Designing a minibinder against a Neisseria meningitidis acetyltransferase

The target is the N-acetyltransferase domain of amino-acid acetyltransferase from Neisseria meningitidis serogroup A / serotype 4A.

Target sequence: VSIRQAHSGDIPHIAALIRPLEEQGILLHRSREYLENHISEFSILEHDGNLYGCAALKTFAEADCGEIACLAVSPQAQDGGYGERLLAHIIDKARGIGISRLFALSTNTGEWFAERGFQTASEDELPETRRKDYRSNGRNSHILVRRLHR

Starting sequence of the 72-residue minibinder: NKEKEKKLFEYFQKMSLENLKYEQKYVNKMKKKSIIYENTGPGLYFEIKFPKKVAQRLLKKAIKEKEKELKQ

Structure prediction before any mutation:
């Protein structure tokens, strides 16, 4: 089992992984075009050439802020701790680029993040453009933040 | 509103015909009556909610445009 940077060739497999979660309202919809344009944000978890998970690290104008997004694990791999491994990978990546505040926005899984070092945050703590989006689109997401130590 | 729809149409206009058709298939099959699109192009980051029917209409229009361009 390994985690690596996603490439354009992974897009069909990433799309197949996340579409059911998007239909359930667990993940924000991401078109093929979006994935193509943002593939460098994605890390994937694979084993023997099979994709079992992905996560993205989003960055903002505020250089100390990041957001973990599009965290997904294949149903057949749910018991392997793969979500935790992807989170750890994203945290390491975030530290490496100077992020000290890592956000997660979740409607149904805020408890999962809270159990893993995230704390409830107000919308005022979001980077400016993300705060505007949060207020304007009517999402009812819980906002959580994990403060990262260098 | 009309400005938000203009932004969405511009987003669709940038897609390849193949990606437009993938997106149309997704939107046509989804059960929800609204969809959120995220614009993360240079400069600004926006998430905007649209009615399903608006997205369907704009996709159909963008596909027709792209097909006409390819015939030239």
């Amino acid at each position: 089992v390994s985690i690596r940077q996603a490439h354009s060739g992974d897009i069909p497999h990433i799309a197949a992984l996340i579409r059911p979660l998007e239909e359930q309202g667990i993940l924000l919809h991401r078109s093929r075009e979006y994935l193509e344009n943002h593939i460098s944000e994605f890390s994937i978890l694979e084993h023997d050439g099979n994709l079992y998970g992905c996560a993205a690290l989003k960055t903002f104008a505020e250089a100390d802020c990041g957001e973990i997004a599009c965290l997904a694990v294949s149903p057949q791999a749910q018991d392997g701790g793969y979500g935790e491994r992807l989170l750890a990978h994203i945290i390491d990546k975030a530290r490496g680029i100077g992020i000290s505040r890592l956000f997660a926005l979740s409607t149904n899984t805020g408890e999962w993040f809270a159990e893993r070092g995230f704390q409830t945050a107000s919308e005022d703590e979001l980077p400016e453009t993300r705060r505007k989006d949060y207020r304007s689109n009517g999402r009812n997401s819980h906002i959580l933040v994990r403060r990262l130590h260098r | 509103n009309k400005e938000k729809e203009k932004k969405l149409f511009e987003y669709f206009q940038k897609m390849s015909l193949e990606n437009l058709k993938y997106e149309q298939k997704y939107v046509n099959k989804m059960k929800k009556k609204s969809i959120i699109y995220e614009n993360t192009g240079p400069g600004l980051y926006f998430e905007i909610k649209f009615p399903k029917k608006v997205a369907q209409r704009l996709l159909k229009k963008a596909i027709k445009e792209k097909e006409k361009e390819l015939k030239q």

All structures and effects described here come from computation, not from experiment.

In the binder's second helix, N19 hydrogen-bonds to target E33 and E36, while Y26 rests against target R19 and H29. Would you expect N19W+Y26N to destabilise the binder–target complex?

Result: Yes, the complex is predicted to be greatly destabilised, and the starting design remains the parent sequence. The variant has no reliable placement on the target. Bulky tryptophan may fit poorly where asparagine meets acidic side chains, but losing the ring at 26 could also be responsible.

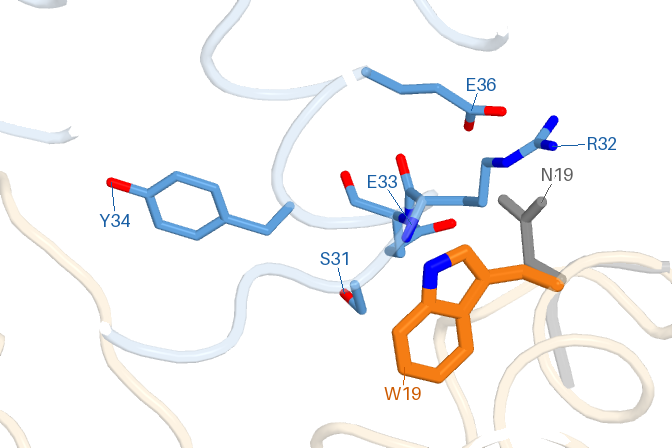
Binder N19W is overlaid on the parent's pose near target S31, E33 and E36, with the old side chain gray, the new one orange and target residues blue. The close-ups each come from a single predicted structure, whose polar contacts are dashed; the discussion ignores those that don't recur across predictions.

Binder E23 hydrogen-bonds to target H29 and touches target S31, while binder loop residue Y45 lies against target K58 and R130. How does the E23L+Y45F design fare compared with the parent sequence?

Result: It is predicted to fare far worse and is set aside. Its position on the target is too uncertain to reveal new contacts. Both substitutions remove polar groups, and leucine's inability to keep the side-chain hydrogen bond to target H29 is one plausible cause.

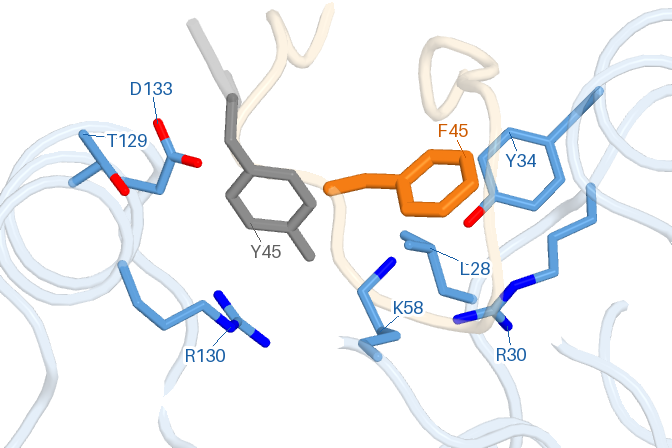
Binder Y45F is overlaid on the parent's pose near target K58, R130 and D133.

In the binder's loop, K32 only grazes target E23 and G25, while I36 sits against target L28 and R139. How would you describe the impact of K32R+I36A on binding?

Result: Positive, according to the prediction, and both substitutions enter the parent sequence. Binder R32 lies against target E23 and makes a backbone hydrogen bond to it. Binder A36 and E38 form backbone-to-backbone hydrogen bonds with target H29, which binder Y37 now touches too, although binder E47 loses a salt bridge to target R130. The smaller alanine may let the main chains approach each other, but neither substitution is tested alone.

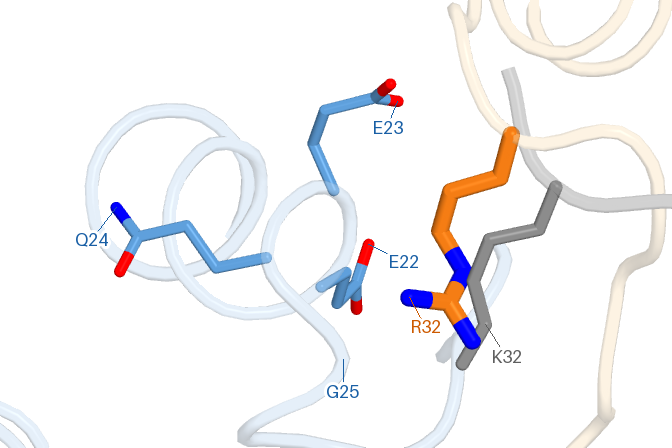
Binder K32R is shown with target E22, E23, Q24 and G25.

Besides its backbone bond, binder loop residue E38 now nestles against target L28, R30 and Y34 and forms a salt bridge with that arginine. Binder Y26 still touches target R19 and H29. Does Y26E+E38M compromise binding relative to the parent sequence?

Result: Yes, predicted binding is severely compromised, and the pair is dropped. No dependable bound arrangement emerges. Methionine has roughly glutamate's reach but no charge, so a lost salt bridge is a reasonable suspect, alongside the change at 26.

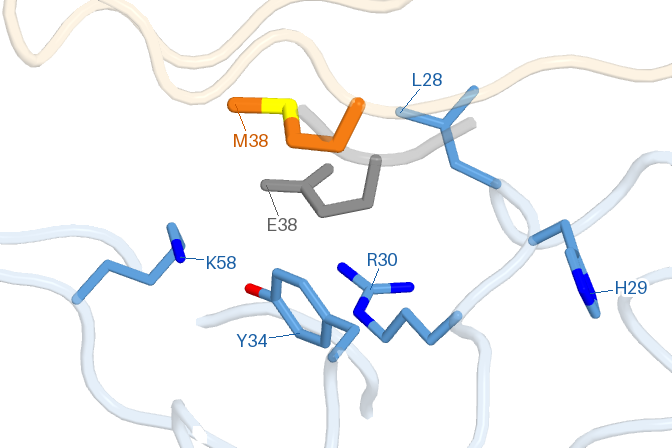
Binder E38M is overlaid on the parent's pose among target L28, R30, Y34 and K58.

Binder S16, in a loop, brushes target E33, and binder K31, also in a loop, makes a backbone hydrogen bond to target E23. Would you expect S16K+K31Y to destabilise the complex?

Result: No, predicted stability stays about the same, and the parent sequence is retained. Binder K16 gains a backbone hydrogen bond to target E33 and a salt bridge to target E36. Binder Y31 keeps the backbone bond and leans on target E23. These extra contacts bring no clear benefit, perhaps because they only just repay the cost of displacing water.

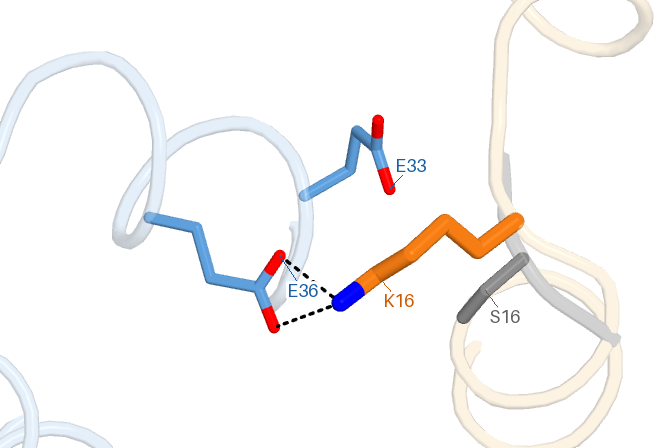
Binder S16K is shown with target E33 and E36.

Binder Y22, in the second helix, lies against target R32, while binder E38 pairs with target R30. How does the Y22A+E38R design fare against the target compared with the parent sequence?

Result: It fares far worse in the prediction, with no trustworthy placement, and is discarded. Arginine at 38 would put a positive charge near target R30 and K58, which probably repel it. Alanine also removes the ring at 22, so the blame may be shared.

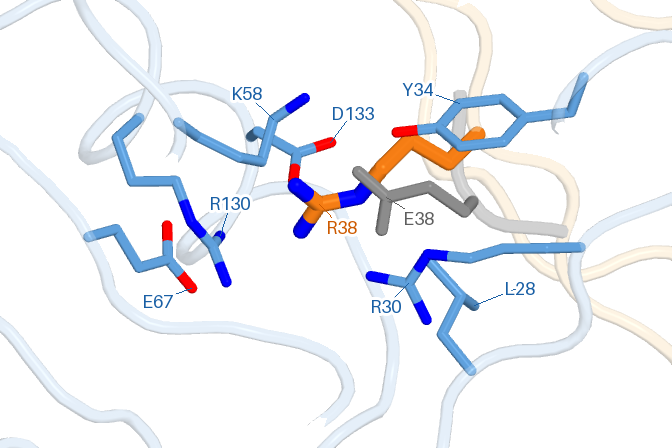
Binder E38R is shown with target residues including R30, Y34, K58 and E67.

Binder Y26 contacts target R19 and H29, and binder E38 sits among target L28, R30 and Y34. What impact would you expect Y26R+E38K to have on binding?

Result: The computed impact is strongly negative, so the parent sequence stands. The new contacts cannot be established. Each substitution brings a positive side chain to a position beside a target arginine, making repulsion a likely explanation.

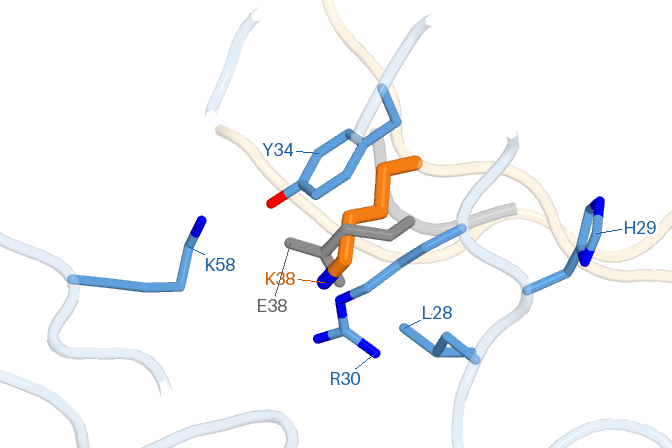
Binder E38K is overlaid on the parent's pose near target H29, R30 and K58.

The next design again replaces the binder's tyrosine beside target R19 and its glutamate beside target R30. Does Y26H+E38L compromise binding relative to the parent sequence?

Result: Yes, modelled binding suffers badly, no convincing complex is found, and neither substitution is kept. Leucine offers a hydrophobic surface but cannot form a salt bridge. Neutral and positive replacements at 38 give the same outcome, suggesting that the glutamate matters, though each comes with another substitution.

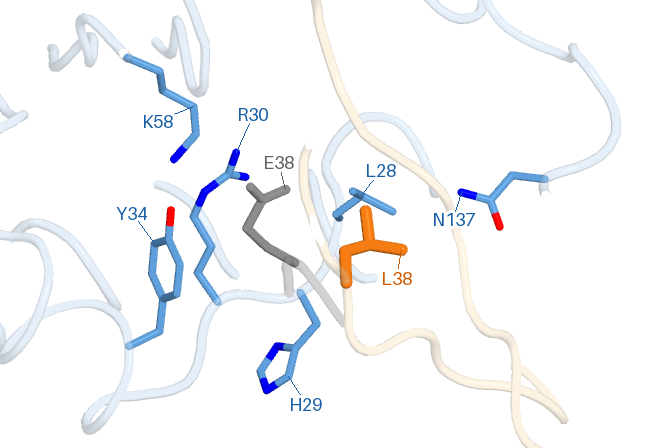
Binder E38L is overlaid on the parent's pose near target L28, R30 and Y34.

Binder K4, in the first helix, has no lasting contact with the target, whereas the ring of binder Y26 meets target R19 and H29. Would you expect K4Q+Y26D to destabilise the complex?

Result: No, the complex is predicted to be stabilised, and this design becomes the parent sequence. Binder D26 gives up the contact with target H29 but stays against target R19 and forms a salt bridge with it. Binder N39 also gains a hydrogen bond to target D133. Since Q4 stays out of the interface, the new charge pair is the likelier cause. The earlier Y26E also supplied an acid, but the accompanying loss of E38 may have masked any benefit.

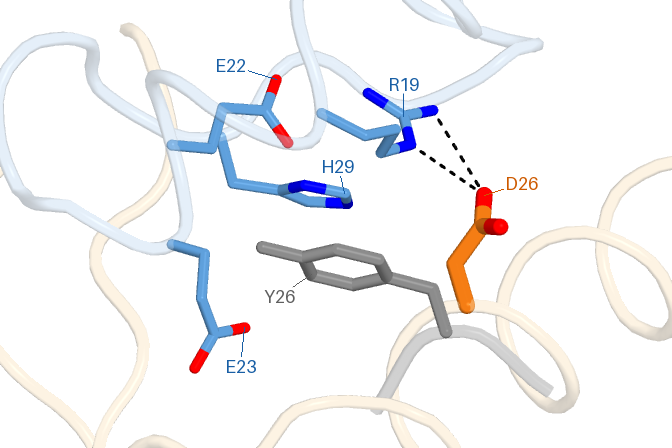
Binder Y26D is shown with target R19, E22, E23 and H29.

Binder D26 now pairs with target R19, while binder loop residue L44 makes no consistent contact. How does the D26L+L44I design fare compared with the parent sequence?

Result: It is predicted to fare much worse and is not carried forward. Binder L26 only skims target R19 and H29, and I44 does not engage the target. The loss probably arises at 26, where leucine reproduces neither aspartate's salt bridge nor tyrosine's packing.

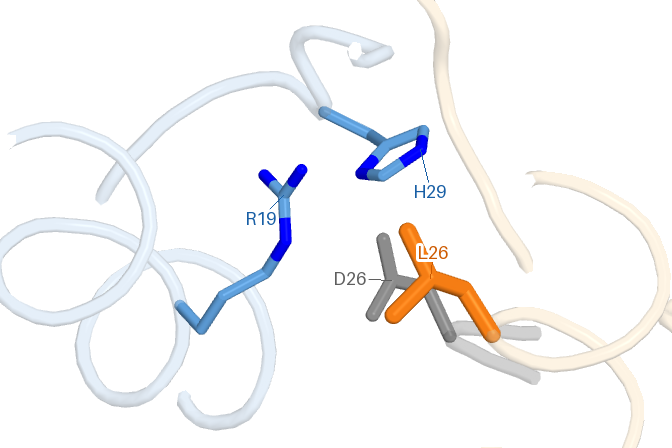
Binder D26L is shown with target R19 and H29.

In the current parent sequence, binder Y45 rests on target S136, and its loop neighbour F46 has no persistent target contact. How would you describe the impact of Y45D+F46L on binding?

Result: The predicted impact is positive, and both substitutions join the parent sequence. Binder L46 makes no regular contact either, and binder D45 sits near target D133, a pairing of like charges that would normally be unfavourable. The contacts do not explain this gain.

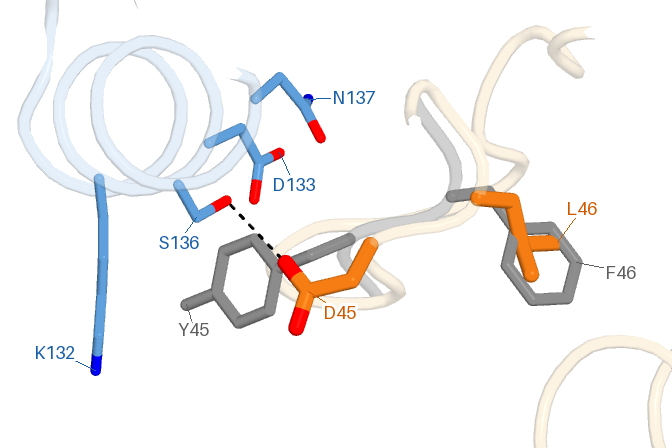
Binder Y45D+F46L is shown with target K132, D133, S136 and N137.

In the same binder loop, T40 touches target Y34 and H38, with a backbone hydrogen bond to the histidine. Binder E47 lies against target L28 and N137 and hydrogen-bonds to the asparagine. Does T40S+E47I compromise binding relative to the parent sequence?

Result: Yes, predicted binding weakens, and the design is dropped. Binder S40 makes only glancing contact with target Y34, H38 and K58, while I47 has no stable hold on the target. Binder E38 loses a salt bridge that the parent makes to target K58, and binder N19 loses contact with target R32. Threonine's methyl group and glutamate's polar tip may both help seat the loop.

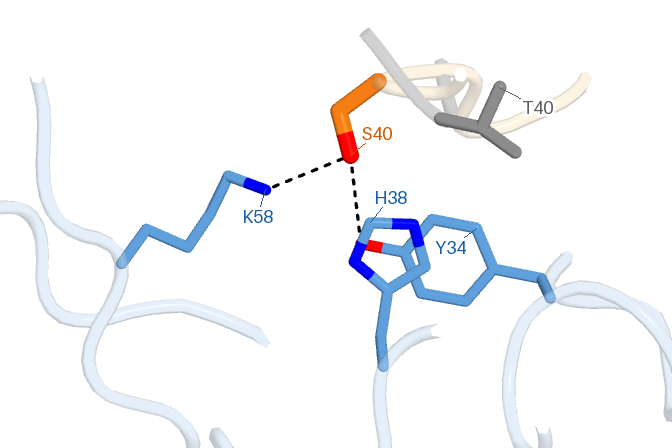
Binder T40S is shown with target Y34, H38 and K58.

Binder loop residue N39 now only brushes target Y34, D133 and N137, while binder E47 holds its hydrogen bond to target N137. Would you expect N39I+E47I to destabilise the complex?

Result: Yes, the modelled complex is less stable, and the parent sequence stays. Binder I39 scarcely reaches target Y34. Binder I47 does fit against target L28 and N137 here, with a backbone hydrogen bond to the latter. Elsewhere, gains such as binder M30 touching target H29 come with the loss of binder N19's packing against target R32 and E33. The cause is unclear, though hydrophobic contact may be a poor substitute for these polar side chains.

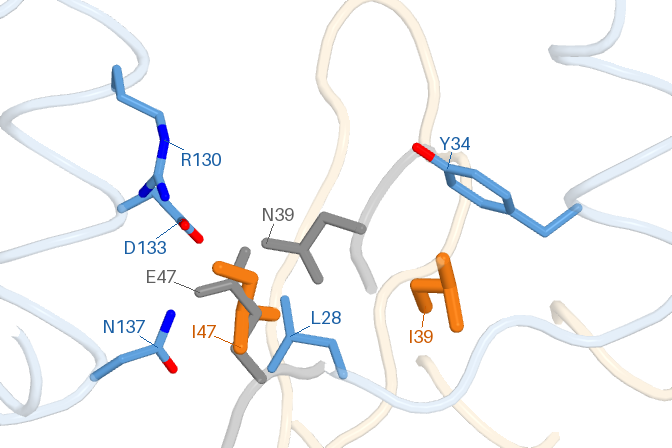
Binder N39I+E47I is shown with target L28, Y34, D133 and N137.

Binder D26 forms its salt bridge with target R19, and binder E47 contacts target L28 and N137. How does the D26Y+E47I design fare compared with the parent sequence?

Result: It is predicted to fare worse and is set aside. The restored tyrosine meets target R19 and H29 without a salt bridge, and binder I47 only grazes target L28, S136 and N137. Either change could account for the decline. Every design containing E47I loses ground, which suggests a preference for glutamate without isolating it.

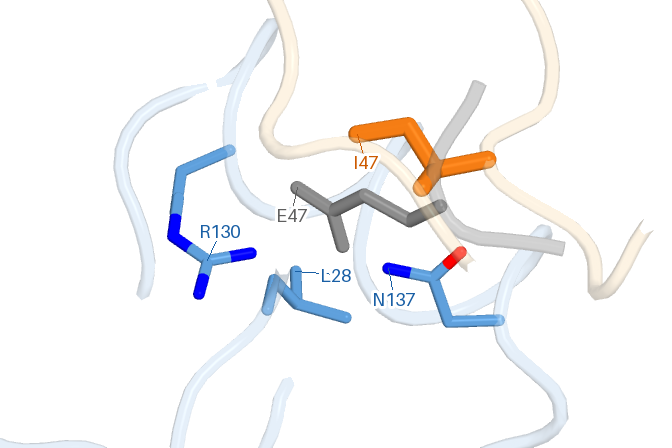
Binder E47I is shown with target L28, R130 and N137.

Along the binder's second helix, Y22 lies against target R32 and D26 against target R19. What impact would you expect Y22E+D26Y to have on binding?

Result: Negative, by the prediction, so the parent sequence is unchanged. Binder E22 still touches target R32, but it is binder E18 that gains a salt bridge to that arginine. Binder Y26 again rests on target R19 and H29. The new charge pair apparently cannot make up for losing the acid at 26, the ring at 22, or both.

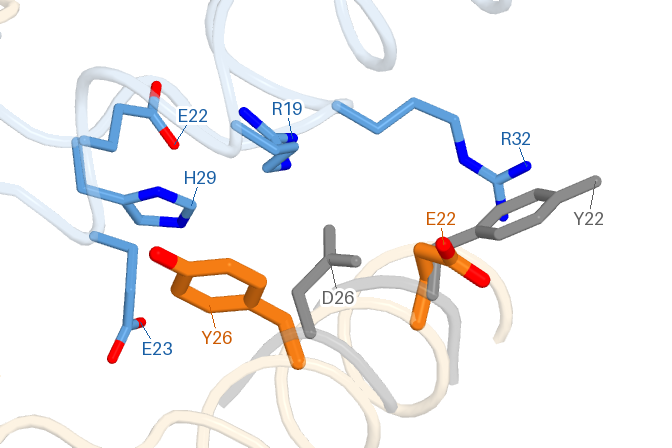
Binder Y22E+D26Y is shown with target R19, H29 and R32.

Binder V54, in the third helix, has no sustained contact with the target, while binder D26 pairs with target R19. Does D26Y+V54D compromise binding relative to the parent sequence?

Result: Yes, computed binding is poorer, and the pair is not kept. Binder Y26 returns to target R19 and H29, and D54 remains outside the interface. The missing salt bridge is again a plausible cause, although a charge at 54 might also disturb the binder's own fold.

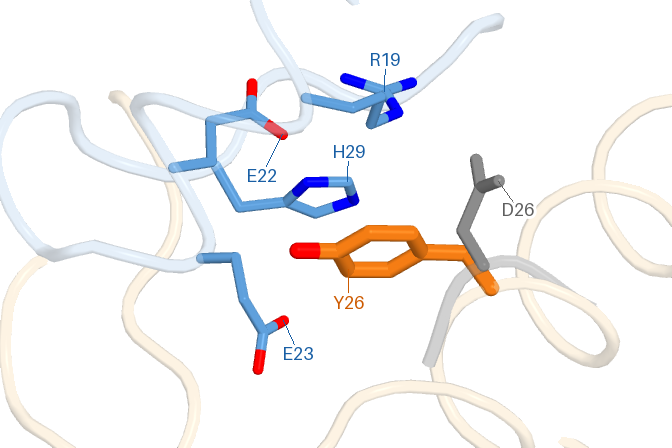
Binder D26Y is shown with target R19, E22, E23 and H29.

The best design overall carries K4Q+Y26D+K32R+I36A+Y45D+F46L. It is predicted to bind far better than the starting design, and its interface is modelled with confidence.

Final sequence: NKEQEKKLFEYFQKMSLENLKYEQKDVNKMKRKSIAYENTGPGLDLEIKFPKKVAQRLLKKAIKEKEKELKQ

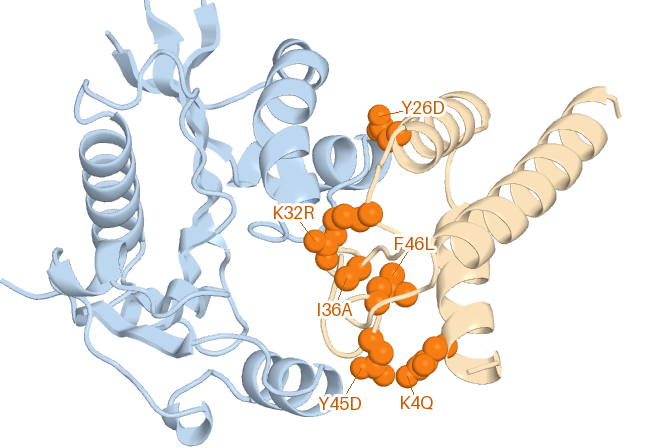
The whole final complex is shown with the target pale blue, the binder pale orange and the side chains that differ from the start as orange spheres.

Against this target, the predictions favour a binder that places acids beside specific basic residues: D26 beside target R19, and E38 beside target R30 and K58. The binder's second helix also supplies a small polar N19 for target E33 and E36, an aromatic Y22 for target R32, and a hydrogen-bonding E23 for target H29. In the loop, the favoured design pairs its backbone with target H29 through E38 and a small A36, while binder R32 meets target E23. Binder T40 fits against target Y34 and H38, and polar E47 reaches target N137. Binder D45 and L46 are favoured together for reasons the contacts do not reveal.

Because the substitutions come in pairs, each single-position preference is an inference. The predictions argue most consistently against hydrophobic or positive side chains at binder position 38, leucine or tyrosine in place of D26, and isoleucine at 47. They also advise caution with bulky or hydrophobic replacements for binder N19 and E23, and with removing the ring of Y22 or the methyl group of T40.